User: The target is a phosphate ABC transporter substrate-binding protein from a Gammaproteobacteria bacterium.

Target sequence: MKLAHLTFWSFLVLFSGKLWAEEFLVIVHPDSSIKEADADSIKRLYLGKTSQLLGVRLTPADLPEGNSVRDAFYEKVVDKDASQLKAYWAQLIFTGGGSPPTVQNSDQTMVQWVLAKQNSIGYVSSSANTSNVKVIYRGSQ

Starting minibinder: MTIEEFFEELLKEFREKVKEKKDEIMAERESGGPQKIKQALYREEYDRFKKFAKEELGGENEEKLSKELLEFAIRMLDIADEVLQ

The two are predicted to dock like this:
């Protein structure tokens, strides 16, 4: 009984590394007319299928490849991992259908870029200082 | 020349072209307009590789052609991201 208990608990510890939610916030300029948006409308904008979110033209930006917040955003909002996303853009470039979003290298530069550009959208870690921007979506992987 | 040799030759050429036009490409990005210079470089090199690969594969191996084209496009994206940081 006691040995089986310890073995069972050790087995559970080995499995416990599977769930880690990376939380992210989708942000826009504080003067934007957008108050909130759903994942599907954000997805269409980020995949270049539209230039508008809820009737407002927005320029999207990404965090860099390898950033865990970026991975969480794309898995939750777009349902693509990094290799699927790169393949998507590789195919789309040659139809003239658009380019991937530009890159902001950190949460801090993303927030500053969104503050500087009224018709912009980005995403950051939930731990980022977003007090000067408007949060329109909150998600996790 | 093999497909693999031409693949790498064009990617090397693409890298140098992106470096050459870096300031112009970055200016377009900063303005928020269409990235026409970068897209023209992608299309130019892609079309050259596609023509060569189609001729070398004889048109009967569409699966291999599609894979080579996709990999070439992915490599160009990686090169542009690296140079334009």
């Amino acid at each position: 009984m006691k040995l089986a208990h310890l073995t069972f608990w050790s087995f559970l510890v080995l499995f416990s590394g599977k769930l880690w939610a990376e939380e992210f916030l989708v942000i826009v300029h504080p003067d934007s007319s957008i108050k909130e948006a759903d994942a599907d409308s954000i997805k269409r904008l980020y995949l270049g299928k539209t230039s508008q979110l809820l009737g407002v033209r927005l320029t999207p930006a990404d965090l860099p490849e390898g950033n865990s917040v970026r991975d969480a955003f794309y898995e939750k909002v777009v349902d693509k991992d990094a290799s699927q996303l790169k393949a998507y853009w590789a195919q789309l470039i040659f139809t003239g259908g658009g380019s991937p979003p530009t890159v902001q290298n950190s949460d801090q530069t993303m927030v500053q870029w969104v503050l500087a550009k009224q018709n912009s959208i980005g995403y950051v870690s939930s731990s980022a200082n977003t007090s000067n921007v408007k949060v329109i979506y909150r998600g996790s992987q | 020349m093999t497909i693999e040799e031409f693949f790498e030759e064009l990617l090397k050429e693409f890298r140098e072209k992106v470096k050459e036009k870096k300031d112009e490409i970055m200016a377009e990005r900063e303005s928020g307009g269409p990235q026409k210079i970068k897209q023209a470089l992608y299309r130019e090199e892609y079309d050259r590789f596609k023509k060569f690969a189609k001729e070398e594969l004889g048109g009967e191996n569409e699966e291999k052609l599609s894979k080579e084209l996709l990999e070439f496009a992915i490599r160009m994206l990686d090169i542009a991201d690296e140079v334009l940081q």

Advisor: All structures and outcomes here are computed predictions, not laboratory measurements.

User: Binder A73, in helix 3, rests against target A90 and F94. Does A to E at position 73 cost us any predicted binding?

Advisor: Yes, predicted binding drops, so A73 stays. The candidate has no reliable pose, probably because a longer, charged side chain suits this nonpolar patch poorly.

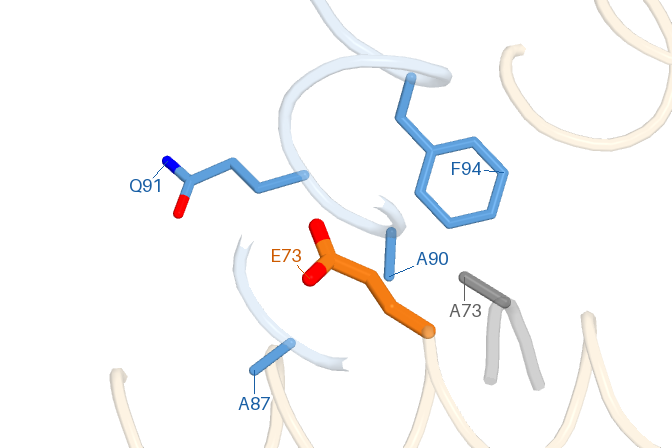
A to E at position 73, with the old side chain gray, the new one orange, and target A87, A90, Q91 and F94 blue. Each close-up shows one of several predicted models, with close polar atoms joined by dashes; only those that persist from model to model count as bonds in the text.

User: In binder helix 2, R43 hydrogen-bonds to target F94's backbone, and Y46 packs against that residue. Do R to Y at position 43 and Y to M at position 46 give better predicted affinity?

Advisor: Yes, and this becomes the working design. Y43 touches target G96 and bonds to the G98 backbone, while M46 keeps the F94 contact. Binder K50 takes over the bond to F94. Neither substitution can be credited alone.

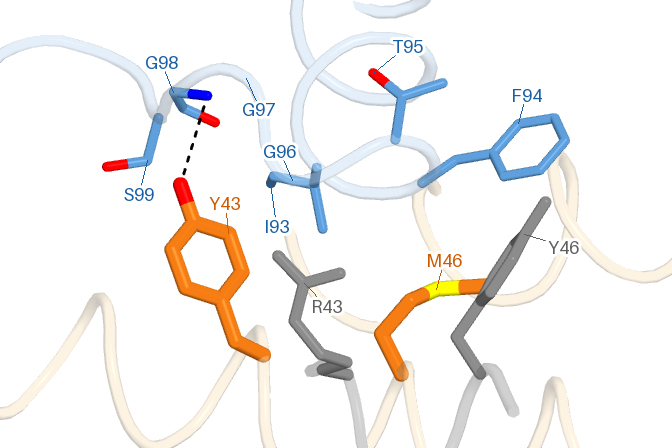
R to Y at position 43 and Y to M at position 46, beside target I93 through S99.

User: Binder Q35 bonds to target P100's backbone and touches T102, while binder Y43 meets G96 and G98. How does predicted affinity change with Q to S at position 35 and Y to K at position 43?

Advisor: It falls. S35 only grazes target S99, and K43 finds no lasting partner. Losing the backbone hydrogen bonds may contribute.

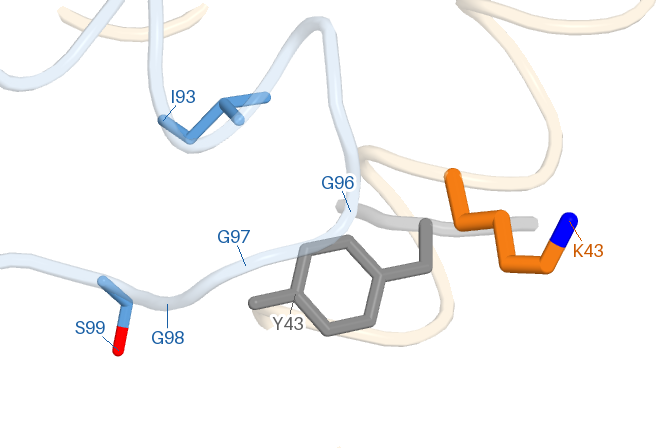
Y to K at position 43, near target G96, G97 and G98.

User: Binder A73 now touches target A90 and I93. Is the candidate with A to G at position 73 predicted to bind more strongly or more weakly?

Advisor: Neither, so alanine stays. G73 hardly reaches A90, and binder Q39 loses its bond to target S99, but binder L70 gains contact with F94, perhaps compensating.

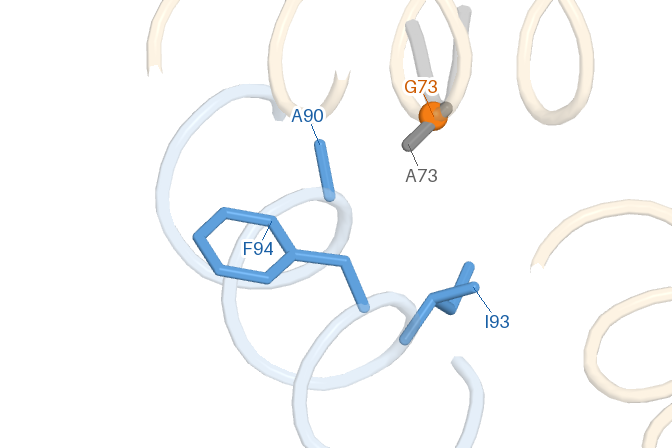
A to G at position 73, facing target A90, I93 and F94.

User: Binder Q35 and Y43 both bond to the target's backbone. Do Q to L at position 35 and Y to F at position 43 cost predicted binding?

Advisor: Yes, some is lost. L35 still touches target T102 and F43 still touches G96, but neither side chain can hydrogen-bond, suggesting that packing alone is a poor replacement.

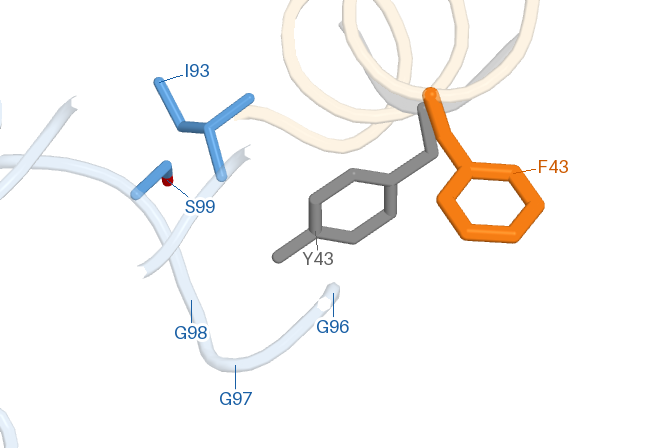
Y to F at position 43, near target G96 and G98.

User: Binder M46 lies against target F94. Does the reversal, M to Y at position 46, improve modelled affinity?

Advisor: No, modelled affinity is poorer. Y46 still touches F94, but binder R29 loses target T102 and V103, and binder Y42 loses S99. Flexible methionine may let the rest of the interface settle better.

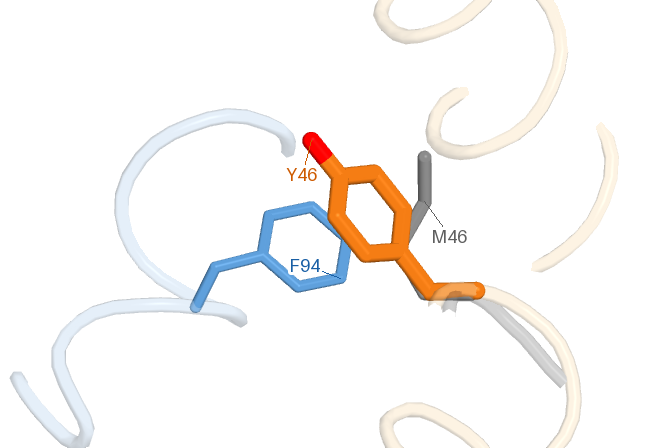
M to Y at position 46 beside target F94, with the old binder overlaid on the new pose.

User: Binder loop residue R29 touches target T102 and V103, bonding to the latter's backbone. What does R to M at position 29 do to predicted affinity?

Advisor: It holds steady, and R29 stays. M29 contacts target A61, T102, Q104 and W113, and its backbone bonds to W113. This looks like an even trade of contacts.

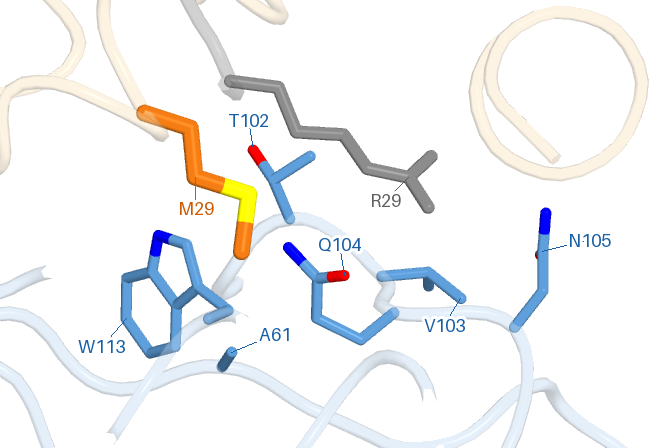
R to M at position 29, among target A61, T102, Q104 and W113.

User: Binder E30 only brushes target W113 and K117. Does E to P at position 30 make a stronger or weaker predicted binder?

Advisor: A stronger one, which becomes the working design. P30 nestles against target T59, W113, K117 and N119. The backbone of binder G32 and G33 gains hydrogen bonds to target R57, L58 and T59, although binder R29 releases T102 and V103. Proline's rigid ring plausibly shapes the loop for this pairing.

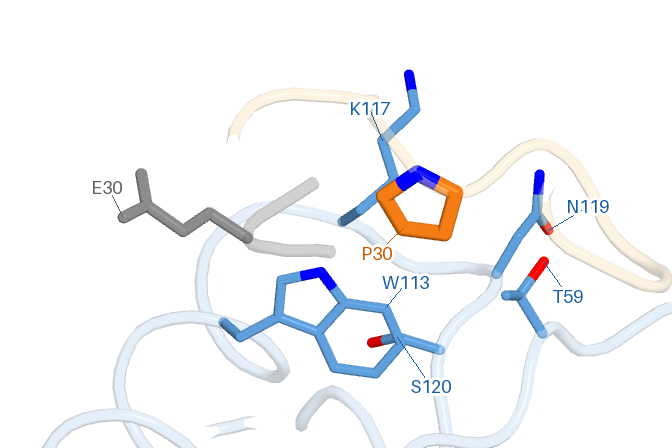
E to P at position 30 near target T59, W113, K117 and N119, with the old binder overlaid on the new pose.

User: Binder G32 bonds to target R57 and T59, and binder L70 touches A90. Is there a predicted cost to G to Q at position 32 with L to K at position 70?

Advisor: Yes, a large one. Q32 has no stable contact, K70 scarcely reaches A90, and the pose shifts, with binder P30 losing most of its packing. The loop may need glycine's backbone freedom, though either substitution could be responsible.

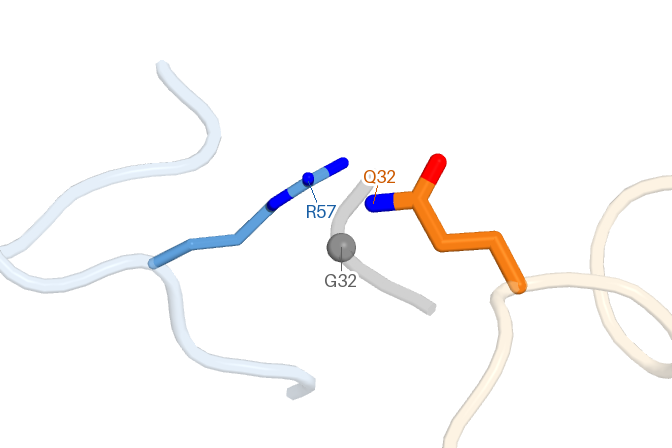
G to Q at position 32 near target R57, with the old binder overlaid on the new pose.

User: Binder L77 sits among target W89, A90, I93 and P100. Does L to W at position 77 improve expected affinity?

Advisor: No, expected affinity is far poorer, and no dependable pose emerges. Tryptophan is probably too bulky for this hydrophobic site.

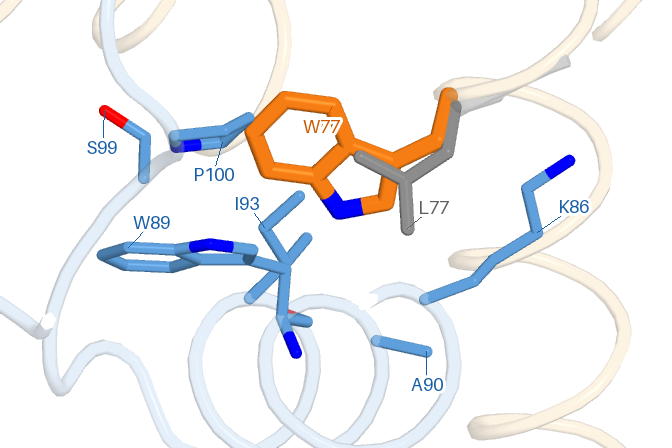
L to W at position 77, overlaid on the earlier pose near target W89, A90, I93 and P100.

User: Binder S31 skims target R57, T59 and N119, while G32 bonds to the first two. How does predicted affinity respond to S to H at position 31 and G to A at position 32?

Advisor: It falls sharply. H31 only grazes target K117, A32 holds nothing steadily, and binder P30 loses T59, W113 and K117. This turn seems intolerant of added bulk.

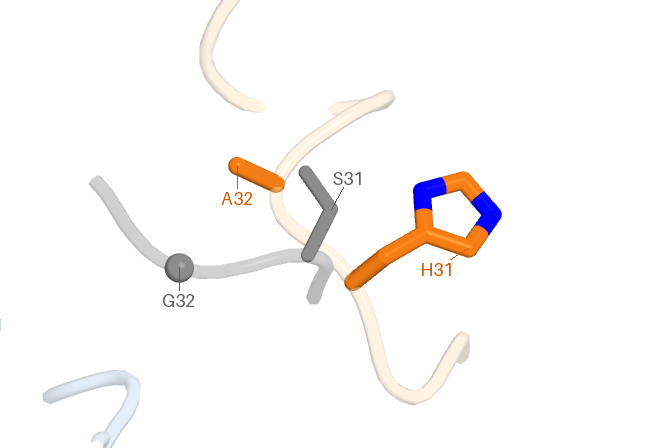
S to H at position 31 and G to A at position 32, with the old binder overlaid on the new pose.

User: Binder L69 touches target F94, and binder D78 forms a salt bridge with K86. Is modelled binding stronger or weaker with L to R at position 69 and D to N at position 78?

Advisor: Much weaker. R69 still touches F94, N78 hydrogen-bonds to K86, and binder D81 takes up the salt bridge, but some loop contacts disappear. Charge beside the hydrophobic patch may hurt, though the local contacts hardly explain so large a drop.

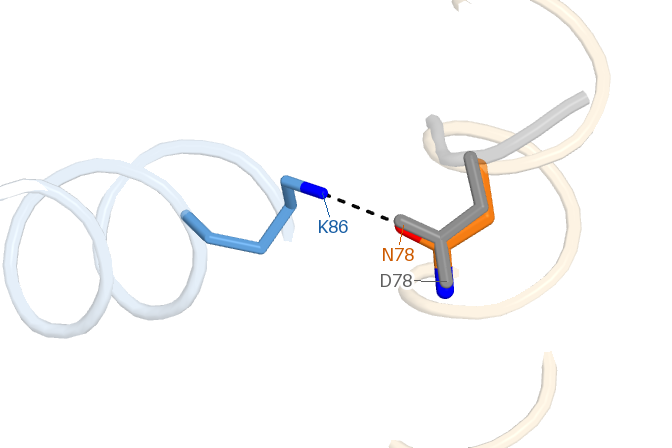
D to N at position 78, beside target K86.

User: With binder G32 bonding to target R57 and T59, and binder L69 against F94, do G to L at position 32 and L to I at position 69 cost predicted binding?

Advisor: Yes, a great deal, and the candidate cannot be placed reliably. Every replacement of G32 fares badly, which implicates the glycine, although each comes with another substitution.

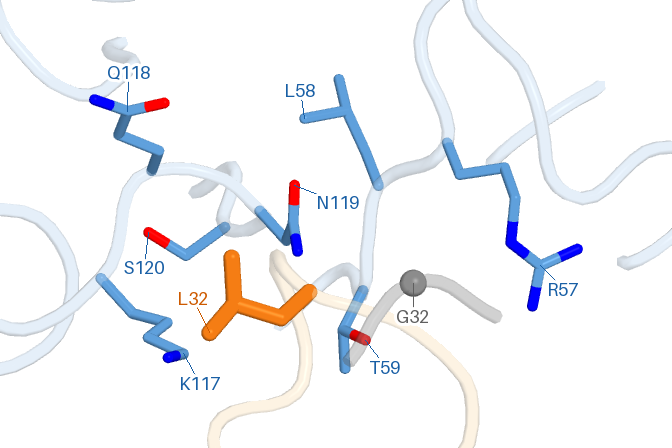
G to L at position 32, overlaid on the earlier pose near target R57, L58 and T59.

User: Binder R29 lies near the similarly charged target K117, and binder I74 touches A90. Do R to E at position 29 and I to E at position 74 improve predicted affinity?

Advisor: No, it is far poorer. E29's backbone bonds to K117 and E74 still meets A90, but binder P30 loses T59, W113 and K117. A displaced loop, or charge against a nonpolar surface, may outweigh any relief from repulsion.

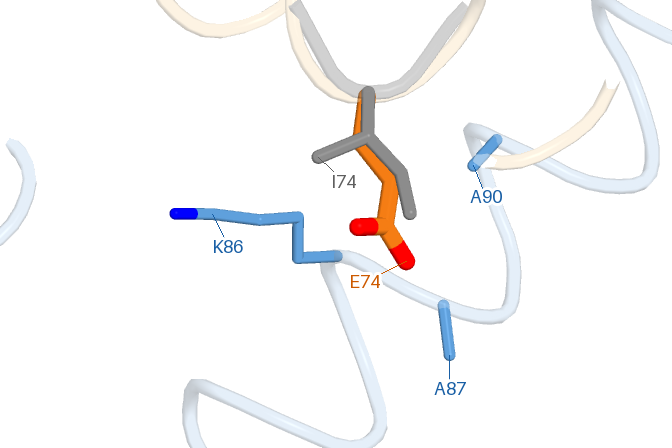
I to E at position 74, near target K86, A87 and A90.

User: Binder Y42 packs against target I93, S99 and P100. What happens to predicted affinity with Y to W at position 42?

Advisor: It falls steeply, leaving no trustworthy pose. The larger ring system probably cannot fit where tyrosine does.

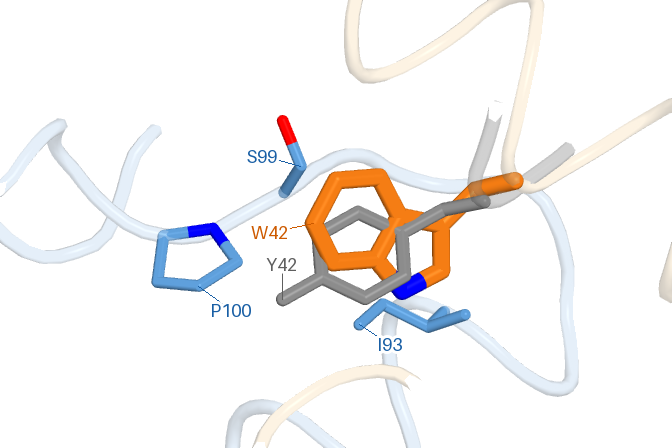
Y to W at position 42, beside target I93, S99 and P100.

User: Binder R29 is near target K117, and binder P30 touches T59, W113, K117 and N119. Do R to K at position 29 and P to E at position 30 strengthen or weaken computed binding?

Advisor: They weaken it greatly. K29 reaches target T102, but E30 has no lasting contact, and binder G32 and G33 lose bonds to target R57 through T59. This supports the idea that proline organizes the loop.

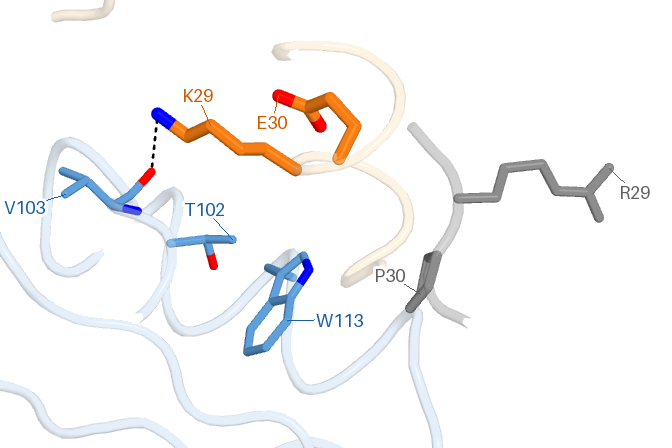
R to K at position 29 and P to E at position 30 near target T102, V103 and W113, with the old binder overlaid on the new pose.

User: Binder M26, in helix 1, just reaches target V103, while binder Y43 contacts G96 and G98. Do M to Y at position 26 and Y to K at position 43 cost predicted binding?

Advisor: No, predicted binding gains greatly, and both enter the working design. Y26 lies against target T102 and V103 and hydrogen-bonds to the V103 backbone, while K43 has no steady partner. The contacts point toward Y26, but its effect is not isolated.

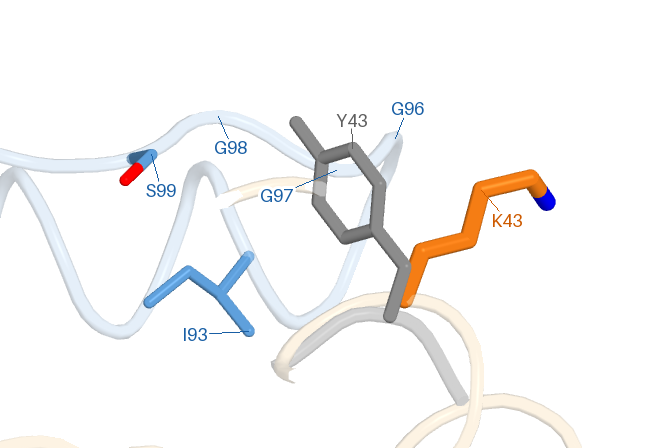
Y to K at position 43, near target I93 and G96 through S99.

User: Binder G33's backbone bonds to target L58 and T59, and binder I74 now only brushes K86 and A90. Do G to M at position 33 and I to M at position 74 give better modelled affinity?

Advisor: No, far poorer. M74 packs against target A87 and A90, but M33 makes no stable contact, and binder Y26 and P30 both lose packing. Disturbing the loop likely outweighs any gain on helix 3.

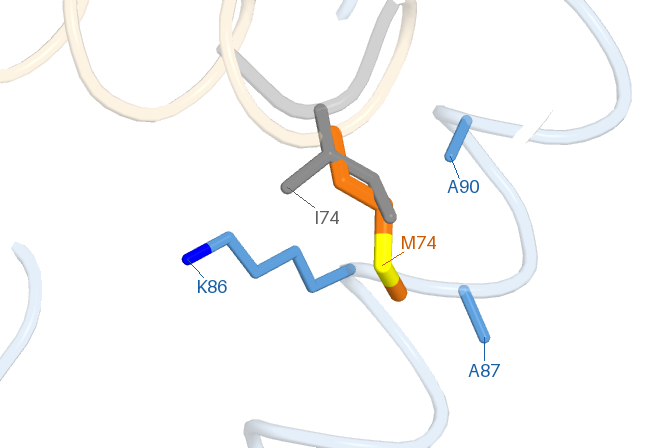
I to M at position 74, near target K86, A87 and A90.

User: The binder's C-terminal Q85 lightly contacts target P64, E65 and N105. How does Q to N at position 85 change predicted affinity?

Advisor: It stays about level, so Q85 remains. The shorter N85 packs against target V103 while binder Y26 loses that packing, possibly an even exchange.

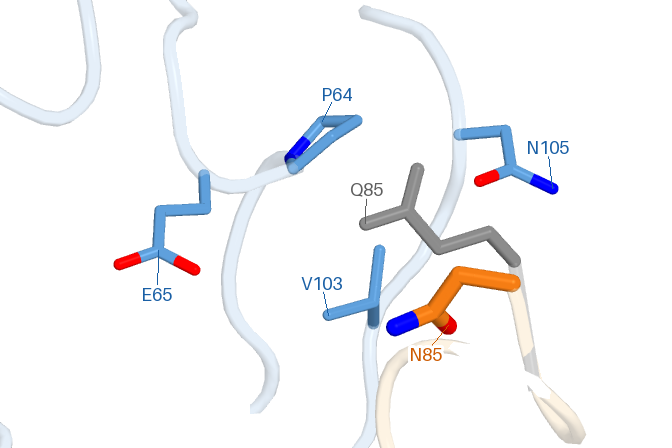
Q to N at position 85, near target P64, E65, V103 and N105.

User: Which design comes out best, and what does this target want?

Advisor: The best carries Y26, P30, K43 and M46, and is predicted to bind far better than the starting design, with a confidently modelled interface.

Its sequence: MTIEEFFEELLKEFREKVKEKKDEIYAERPSGGPQKIKQALYKEEMDRFKKFAKEELGGENEEKLSKELLEFAIRMLDIADEVLQ

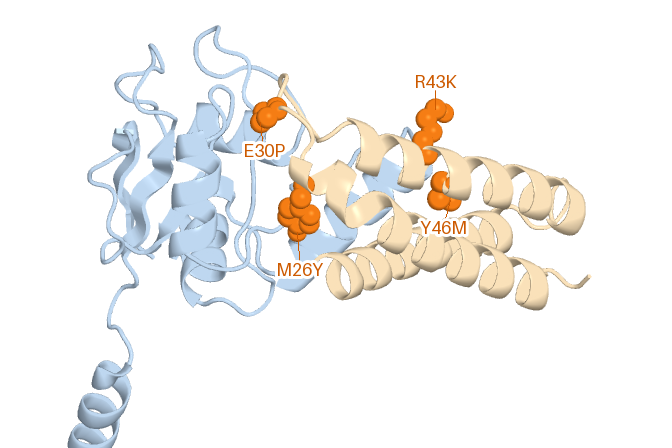
The final complex, with the target pale blue, the binder pale orange and the changed side chains as orange spheres.

The predictions favor a compact binder loop, with P30 against target T59, W113, K117 and N119, and glycines at 32 and 33 offering backbone bonds to target L58 and T59. Nearby, they favor side chains that can hydrogen-bond, with binder Y26, Q35 and K38 engaging target P100 through V103.

Around the target's W89, A90, I93 and F94, they favor closely fitted, largely nonpolar binder residues: Y42, flexible M46, L69, a small residue at 73, and L77. At the edges, binder K50 bonds to target F94's backbone and binder D78 pairs with target K86. Binder position 43 need not make contact.

They argue against tryptophan at binder positions 42 and 77 and glutamate at 73. Less certainly, since those substitutions come in pairs, they also disfavor charge at 69 or 74 and larger side chains at 31 through 33.